Editing an antibody Fv against the S1 domain of polyribonucleotide nucleotidyltransferase

The surface covered by the binder was a face of beta strands and neighbouring loops, with exposed phenylalanines and a leucine lying among acidic and basic side chains. It belonged to the S1 motif domain of polyribonucleotide nucleotidyltransferase from Sulfurovum sp.

Target sequence: GKTYVGKVKKIVDFGIFVEMPDGFDALLHISKVAKERVNNLNERYHEGDDITVVVMEQKGKKVELATP

Starting antibody Fv: VH: EVQLVESGGGLVQPGGSLRLSCAASGFTFSYYFINWVRQAPGKGLEWVGEISIISNSPTTHYAESVKGRFTISRDDSKNSLYLQMNSLKTEDTAVYYCARFNYYPLGSSDYDAGLDPWGQGTTVTVSS VL: DIVMTQTPLSLSVTPGQPASISCKSSQSFSASIAAGLFNWVLQKPGQSPQRLIYELSERDSGVPDRFSGSGSGTDFTLKISRVEAEDVGVYYCMQRDNPRTFGQGTKLEIK

Co-folded model of the target and the binder:
């Protein structure tokens, strides 16, 4: 549940790779983006933007993100 | 068992139309992006397009070679994916596969991490 | 479009010997992003394609540990430490950004 401010590093159709404050990258999957509809992530997010995320789960080196 | 099965291929003349189907089973179809990939005789694999999940008002993306002529749709209540092909050209002759796109796995979904099924393919021949 | 260039396009290998297939992308990717985007696909003779390696270096279920994937930046490699007869087929690298693109394929044969 803790929130973090990461940086949008790369946008793909299934999600956003986010550079987290600790320097590791995590994926914010499109299904975990805020409750409002998002048809194309590039309409809402741009590389280099700050983005507020929540860590939902961590397994090994893979971290699942969501928007708050 | 996770499966994708294509159907609807056949012989069609240039300028004609054809509709392919892909039936899915063994997984929750509505959770996944699904892709069409084709392989012309004696050639390599070429991505044709994809459709996203319906819960986010599904979007489609297409290879430039088919844009404007091909349309992908899905019916999650029937676990089915469709490819409508219009204005067919001889260059569209290929085996057409549907393939589940396995995205970066969620930490809670290890069961799906190693899955990316392809169908057995359906053959489309565009010839006079 | 991201172009994926495979070398060699054909390999003929004596059983038990190693093989190495190179895939070069037209755009550079960090290791973490490449891990989210890069797959290897095998098409055995007469069969549909099947995923071999996902997330750059993770072997699919049932894939022997003699297969390994690696890379970052623009250079990606699939290695087979000891080629066996069942390894024959065409190997494709694939990247999953839009539009998704495949390499040209590398045909592996047994001498």
């Amino acid at each position: 549940g803790k929130t973090y401010v990461g940086k949008v590093k790369k946008i793909v159709d299934f999600g956003i790779f986010v550079e987290m404050p600790d320097g590791f990258d995590a994926l914010l999957h499109i299904s975990k983006v805020a409750k409002e509809r998002v048809n194309n992530l590039n309409e809402r997010y741009h590389e280099g933007d700050d983005i507020t995320v929540v860590v939902m789960e961590q397994k090994g080196k893979k971290v699942e993100l969501a928007t708050p | 068992e996770v499966q994708l099965v294509e159907s609807g291929g056949g012989l069609v003349q240039p300028g004609g139309s054809l509709r392919l189907s892909c039936a899915a089973s063994g997984f929750t179809f509505s959770y996944y992006f699904i892709n069409w990939v084709r392989q012309a005789p004696g050639k390599g694999l070429e991505w044709v397009g994809e459709i996203s999940i319906i819960s986010n008002s599904p979007t489609t993306h297409y290879a430039e070679s088919v844009k404007g002529r091909f349309t992908i749709s899905r019916d999650d209540s029937k676990n089915s994916l469709y490819l409508q092909m219009n204005s067919l050209k001889t260059e569209d002759t290929a085996v057409y596969y549907c393939a589940r796109f396995n995205y970066y796995p969620l930490g809670s979904s290890d069961y799906d991490a190693g899955l990316d099924p392809w169908g057995q393919g359906t053959t489309v021949t565009v010839s006079s | 479009d991201i172009v994926m260039t495979q070398t060699p396009l054909s390999l003929s290998v004596t059983p038990g010997q190693p093989a190495s297939i190179s895939c070069k992308s037209s755009q550079s990717f960090s290791a973490s992003i490449a891990a989210g985007l890069f797959n290897w696909v095998l098409q055995k003779p007469g069969q549909s394609p099947q995923r071999l390696i996902y997330e750059l270096s993770e072997r699919d279920s049932g894939v022997p540990d003699r297969f390994s994937g690696s890379g970052s930046g623009t250079d990606f490699t699939l290695k087979i430490s000891r080629v066996e007869a069942e390894d024959v087929g065409v190997y494709y690298c694939m990247q999953r950004d839009n539009p998704r693109t495949f390499g040209q394929g590398t045909k592996l044969e047994i001498k």

All structures and outcomes here were computed by a prediction model rather than measured, and real binding may differ. Binder residues carry H: or L: for the heavy or light chain, and target residues have no prefix. Numbering runs sequentially along each chain and follows no antibody scheme. Each step edited the baseline, meaning the best design up to that point.

The first step was H:Y104W in CDR-H3, where the tyrosine lay against Leu27 and Lys62 of the target. Predicted binding was about the same, and the starting design remained the baseline. The tryptophan found no lasting partner, while H:Ile53 and H:Ile54 came against Ile30. Either the tyrosine's contacts were worth little or the new packing made up for them.

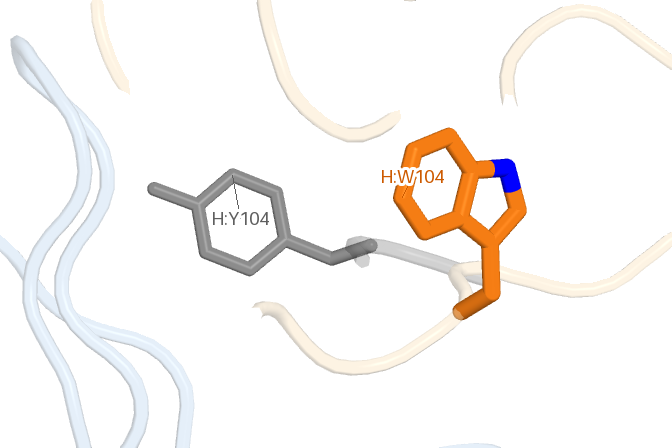
H:Y104W is shown with the old binder laid onto the new pose, the old side chain gray and the new one orange; target residues, blue in these close-ups, are too distant to be drawn here. These views use one predicted model apiece and draw its polar contacts as dashes; the text counts only contacts that most of the models share.

In the same loop, H:L106H replaced a leucine that rested on Glu64. The design ranked level with the baseline and was not kept. The histidine hydrogen-bonded to Lys32 and Glu64 and touched Met56, but elsewhere the hydrogen bonds to Arg37 and Asp13 disappeared, so gains and losses may have cancelled.

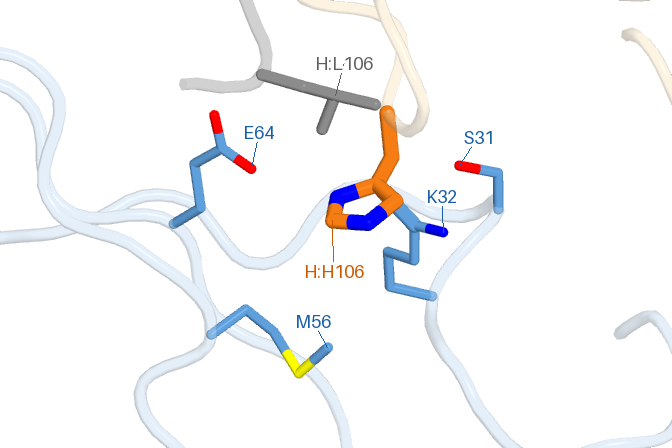
H:L106H is shown with Ser31, Lys32, Met56 and Glu64, the old binder overlaid on the new pose.

L:N98R changed a CDR-L3 asparagine that sat against Asp13 and hydrogen-bonded to it. Predicted affinity was lower. The arginine still touched Asp13 but formed neither a hydrogen bond nor a salt bridge. Although its charge was complementary, it was probably too long to place its tip where the short amide had been.

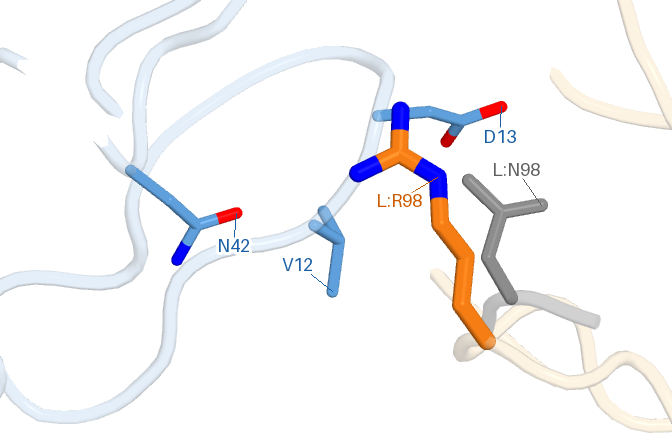
L:N98R is shown with Val12, Asp13 and Asn42.

Next door, L:D97S removed an aspartate that formed a salt bridge with Lys10 and leaned on Val12. This variant was predicted to bind worse. No reliable pose emerged, so its contacts could not be read, but the likely cost was the charge pair, which a neutral serine cannot supply.

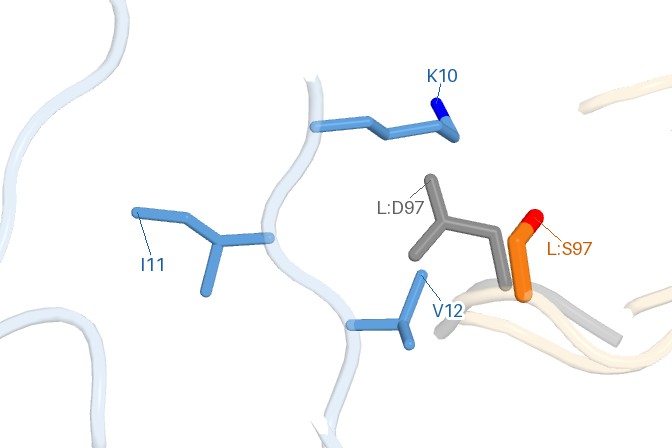
L:D97S is shown with Lys10, Ile11 and Val12.

H:N56S shortened a CDR-H2 asparagine that hydrogen-bonded to the backbone of Ile30. The ranking hardly moved, and the baseline stood. The serine only grazed Arg37, while H:Ile54 met Ile30 and H:Ser57 gained a backbone hydrogen bond to Asn39. The loop seemed to have more than one comparable way of lying along this edge.

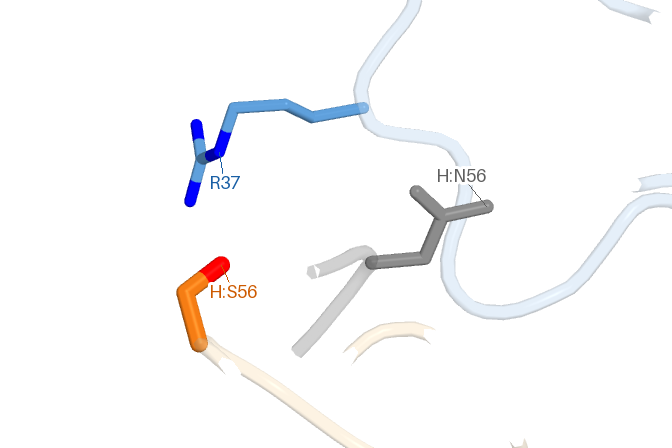
H:N56S is shown with Arg37, the old binder overlaid on the new pose.

Back in CDR-H3, H:G107N added a side chain to a glycine that had only brushed Glu57, Lys59 and Glu64. Predicted binding was slightly weaker. The asparagine hydrogen-bonded to Glu57 and made a backbone hydrogen bond to Glu64, but H:Phe33 left Ile30 amid other rearrangements. Polar groups must shed water to pair, and these bonds may not have repaid that cost.

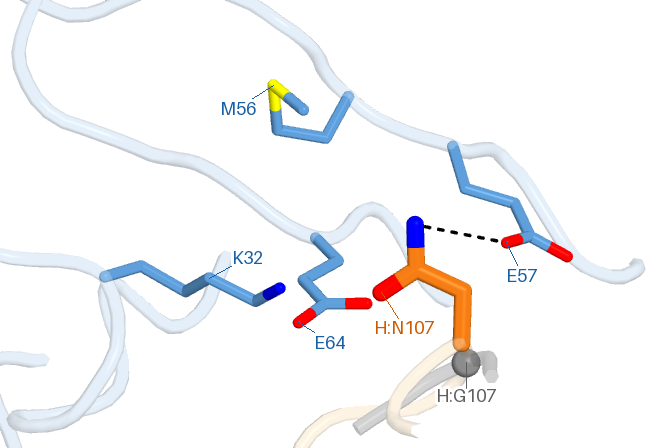
H:G107N is shown with Lys32, Met56, Glu57 and Glu64, the old binder overlaid on the new pose.

L:G36E put a glutamate in CDR-L1, at a glycine in marginal contact with Phe14 and Phe17. Predicted affinity was essentially unchanged, and the edit was not carried forward. The glutamate lay along Phe17 and Leu27 and formed a salt bridge with Lys62. However, the binder shifted, taking H:Tyr103 off Phe14 and H:Leu106 off Glu64, which plausibly offset the gain.

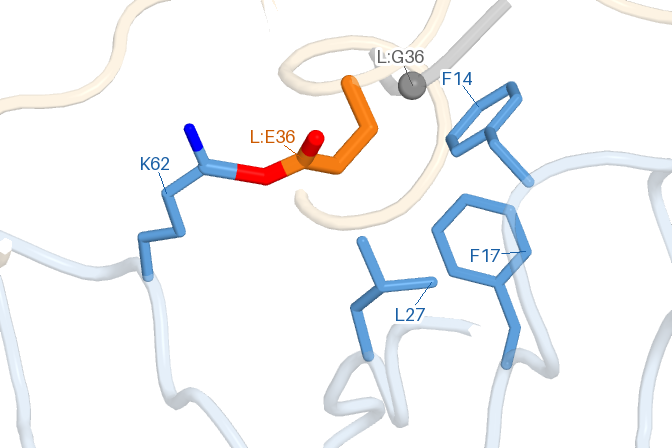
L:G36E is shown with Phe14, Phe17, Leu27 and Lys62.

H:N56V returned to the asparagine bonded to the Ile30 backbone. The variant was predicted to bind about as well as the baseline, which stayed in place. Valine traded the hydrogen bond for packing against Ile30 and Ser31. With serine also tolerated, that bond appeared dispensable.

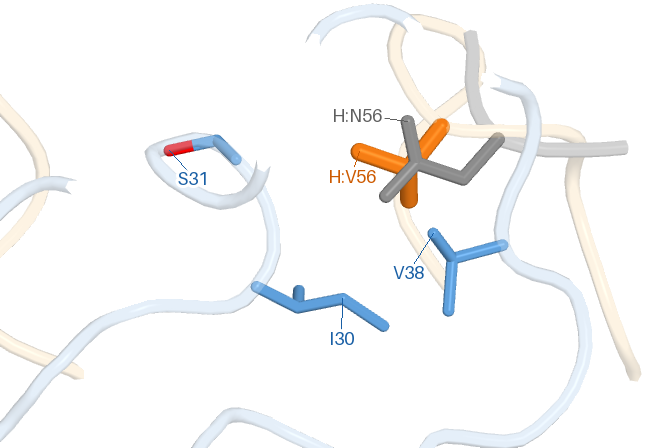
H:N56V is shown with Ile30, Ser31 and Val38.

L:G36Y placed a tyrosine at the CDR-L1 glycine that skimmed Phe14 and Phe17. Predicted binding was stronger, and this design became the baseline. The ring settled against Phe17, Leu27 and Lys62, and the tyrosine hydrogen-bonded to Glu64. H:Tyr103 and H:Leu106 also gained contacts with Glu64, although some at Ile30, Arg37 and Asp25 were lost. An aromatic ring with a polar tip probably suited this nonpolar patch and its acidic border better than glutamate had.

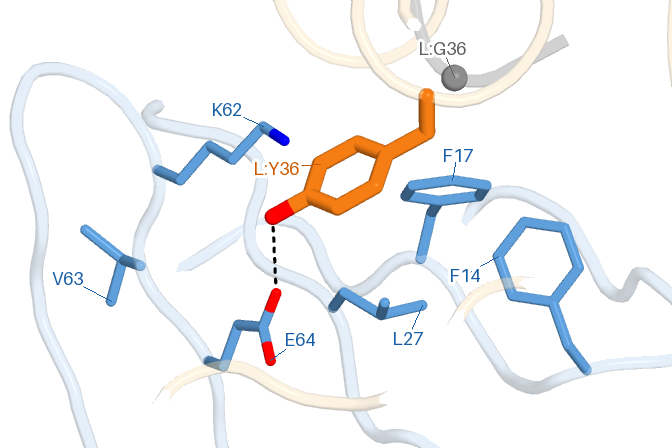
L:G36Y is shown with Phe14, Phe17, Leu27, Lys62, Val63 and Glu64.

On that background, L:R100K exchanged the CDR-L3 arginine that formed a salt bridge with Asp13. The design ranked higher, and the edit was carried forward. Lysine kept the bridge, and L:Asp97 regained its packing on Val12. The smaller charged group may have fitted more easily, but so modest a change in contacts does not fully explain the result.

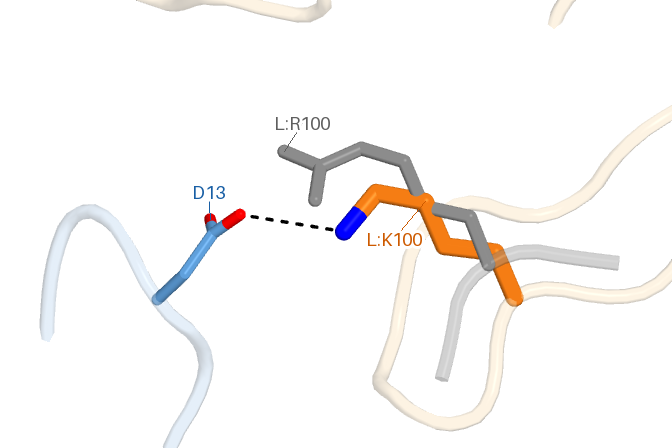
L:R100K is shown with Asp13.

L:R96I replaced another CDR-L3 arginine, one that scarcely reached Phe14. It was predicted to bind worse. The isoleucine did pack against Phe14, but the binder moved, and H:Tyr103 lost both its contact with Leu27 and its backbone hydrogen bond to His29. The arginine may have mattered indirectly, by helping to position CDR-H3.

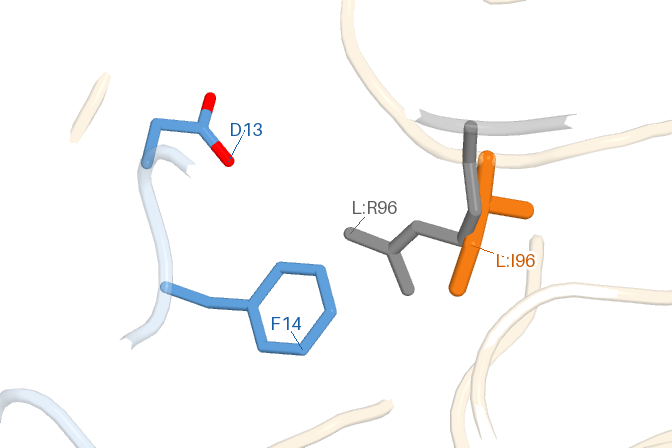
L:R96I is shown with Asp13 and Phe14.

L:R96F put an aromatic ring in place of the same arginine at the fringe of Phe14. Predicted affinity was slightly lower. The phenylalanine made only glancing contact there, while H:Tyr103 came off Phe14 and again lost its backbone bond to His29. Both hydrophobic replacements thus disturbed the same tyrosine, consistent with a supporting role for the arginine.

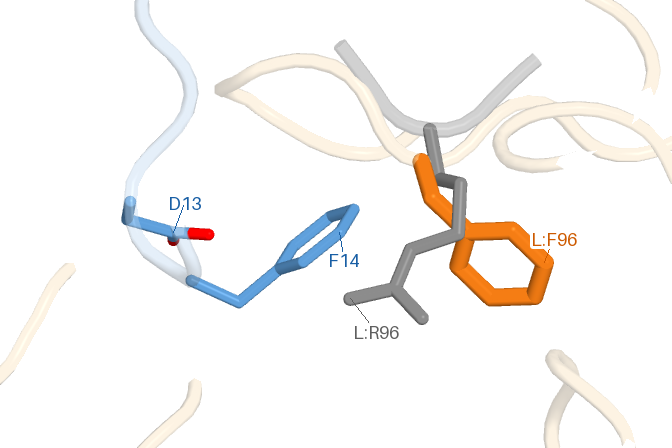
L:R96F is shown with Asp13 and Phe14.

In CDR-H2, H:S55E changed a serine that rested against Asn39. The design ranked slightly higher and became the baseline. The glutamate lay alongside Arg37 and formed a salt bridge with it, leaving the other contacts as they were. Charge pairs at the edge of an interface compete with water, which may be why the gain was small.

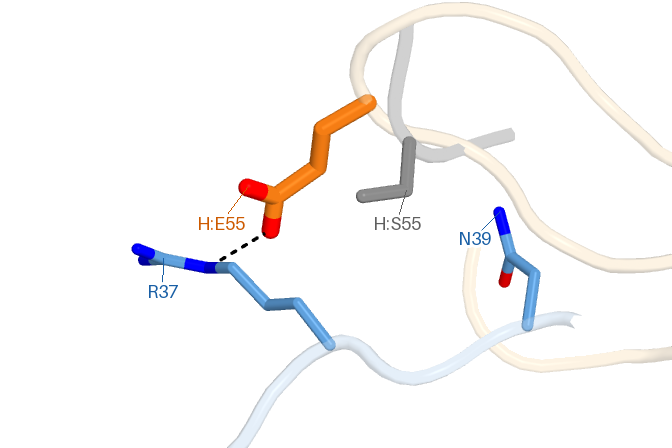
H:S55E is shown with Arg37 and Asn39.

H:I53S altered a nearby isoleucine that had no consistent contact with the target. Predicted binding showed no real change, so the isoleucine stayed. The serine found no partner either, and although some packing was redistributed elsewhere, this side chain seemed to contribute little.

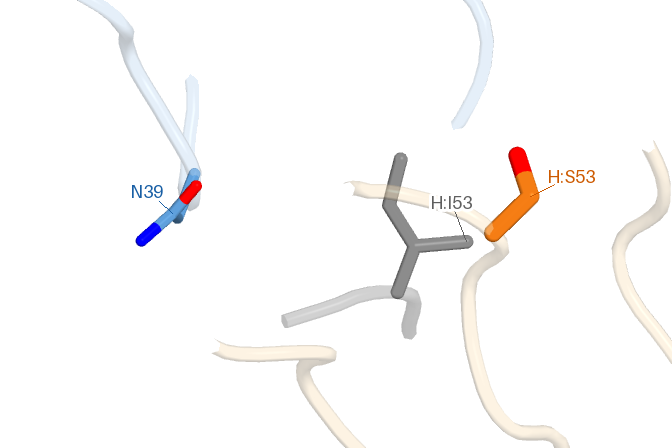
H:I53S is shown with Asn39.

H:Y103R replaced the CDR-H3 tyrosine that by now touched Phe14, Leu27, His29 and Glu64, with a hydrogen bond to Glu64 and a backbone one to His29. The variant ranked lower. The arginine merely brushed His29, and as the pose changed, H:Pro105 left His29 and Lys32 and H:Leu106 left Glu57. A flexible cation apparently could not stand in for the ring, even with an acid nearby.

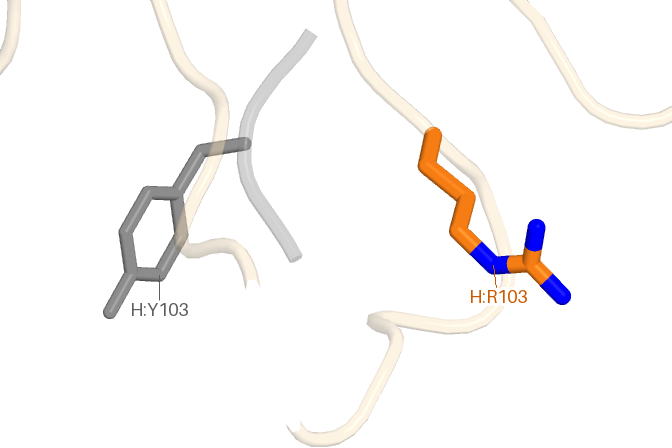
H:Y103R is shown with the old binder overlaid on the new pose and no target residue near enough to draw.

H:L106S cut back the leucine that, in this baseline, lay across Glu57, Gln58, Lys59, Lys62 and Glu64 and made a backbone hydrogen bond to Glu64. Predicted binding was far weaker. The serine held only Lys59, by packing and a hydrogen bond, while the binder shifted and H:Tyr103 lost Leu27 and Glu64. Histidine had been tolerated here, albeit before the contact was so broad, so lost bulk seemed a likelier cause than polarity alone.

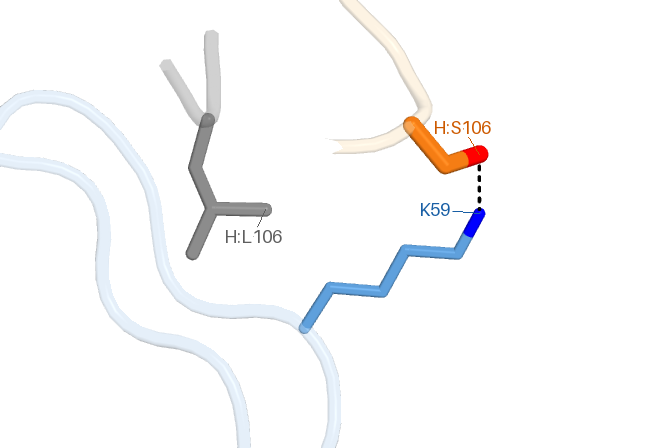
H:L106S is shown with Lys59, the old binder overlaid on the new pose.

In CDR-L1, L:S30G removed a serine that hydrogen-bonded to Asp25. This design ranked slightly lower. The glycine made no stable contact, and L:Ser32 also lost its bond to the Asp25 backbone. The missing hydroxyl, perhaps together with a looser loop, probably accounted for the small penalty.

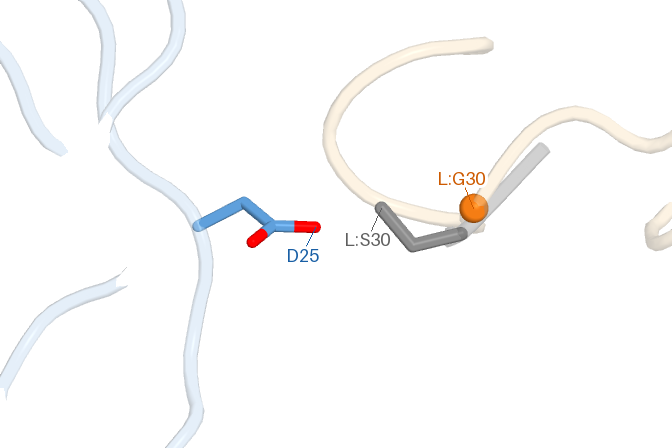
L:S30G is shown with Asp25.

L:Y36I swapped out the tyrosine that covered Phe14, Phe17, Leu27 and Lys62 and hydrogen-bonded to Glu64. Predicted affinity was lower, and the tyrosine was retained. Isoleucine kept only the phenylalanines, and H:Tyr103 slipped from Leu27 and His29. Hydrophobicity alone seemed insufficient without the reach and hydroxyl of tyrosine.

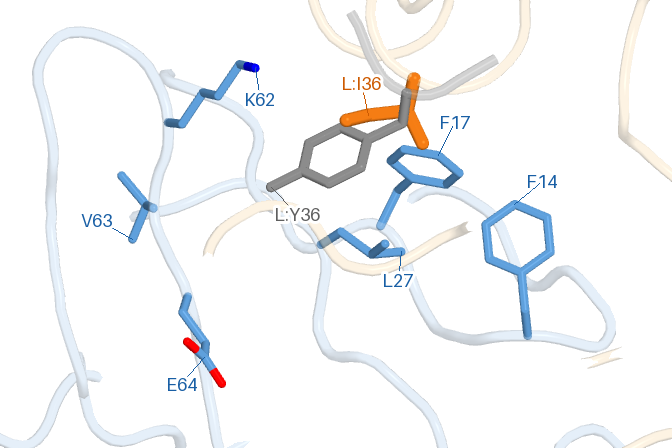
L:Y36I is shown with Phe14, Phe17, Leu27, Lys62, Val63 and Glu64.

The best design overall carried L:G36Y+L:R100K+H:S55E. It ranked far higher than the starting Fv, although its interface was predicted with only moderate confidence.

Final sequence: VH: EVQLVESGGGLVQPGGSLRLSCAASGFTFSYYFINWVRQAPGKGLEWVGEISIIENSPTTHYAESVKGRFTISRDDSKNSLYLQMNSLKTEDTAVYYCARFNYYPLGSSDYDAGLDPWGQGTTVTVSS VL: DIVMTQTPLSLSVTPGQPASISCKSSQSFSASIAAYLFNWVLQKPGQSPQRLIYELSERDSGVPDRFSGSGSGTDFTLKISRVEAEDVGVYYCMQRDNPKTFGQGTKLEIK

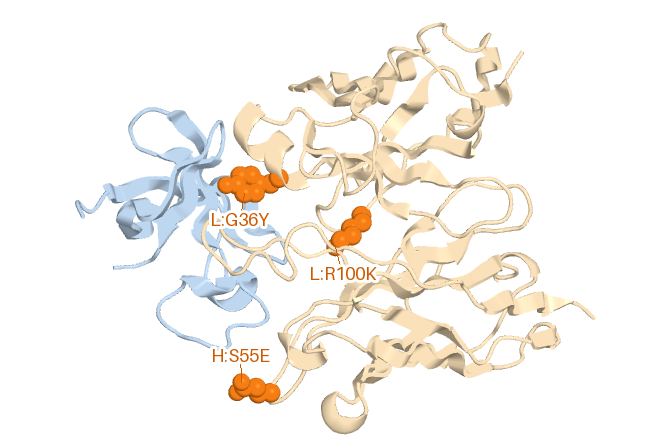
The whole final complex is shown with the target pale blue, the binder pale orange and the side chains that differ from the start as orange spheres.

Taken together, the predictions favored a binder that covered Phe14, Phe17 and Leu27 with aromatic rings while also hydrogen-bonding to Glu64. L:Tyr36 and H:Tyr103 did both jobs, with L:Ile33 and L:Leu37 adding nonpolar packing. Beside them, H:Leu106 supplied the bulk to lie across the stretch from Glu57 to Glu64, whose long polar side chains offer aliphatic stems as a packing surface.

Around that centre, the predictions favored well-placed complementary charges: L:Asp97 for Lys10, lysine over arginine at L:100 for Asp13 and, more modestly, H:Glu55 for Arg37. They also preferred the short polar side chains of L:Ser30 near Asp25 and, in the starting design, L:Asn98 near Asp13. H:53, H:56 and H:104 were indifferent to the replacements tried. The edits to avoid were those that shrank H:Leu106, gave up either central tyrosine, removed the charge of L:Asp97 or made L:Arg96 hydrophobic. A new hydrogen bond or salt bridge was not enough on its own, and the favored edits were ones that also kept CDR-H3 seated on the target.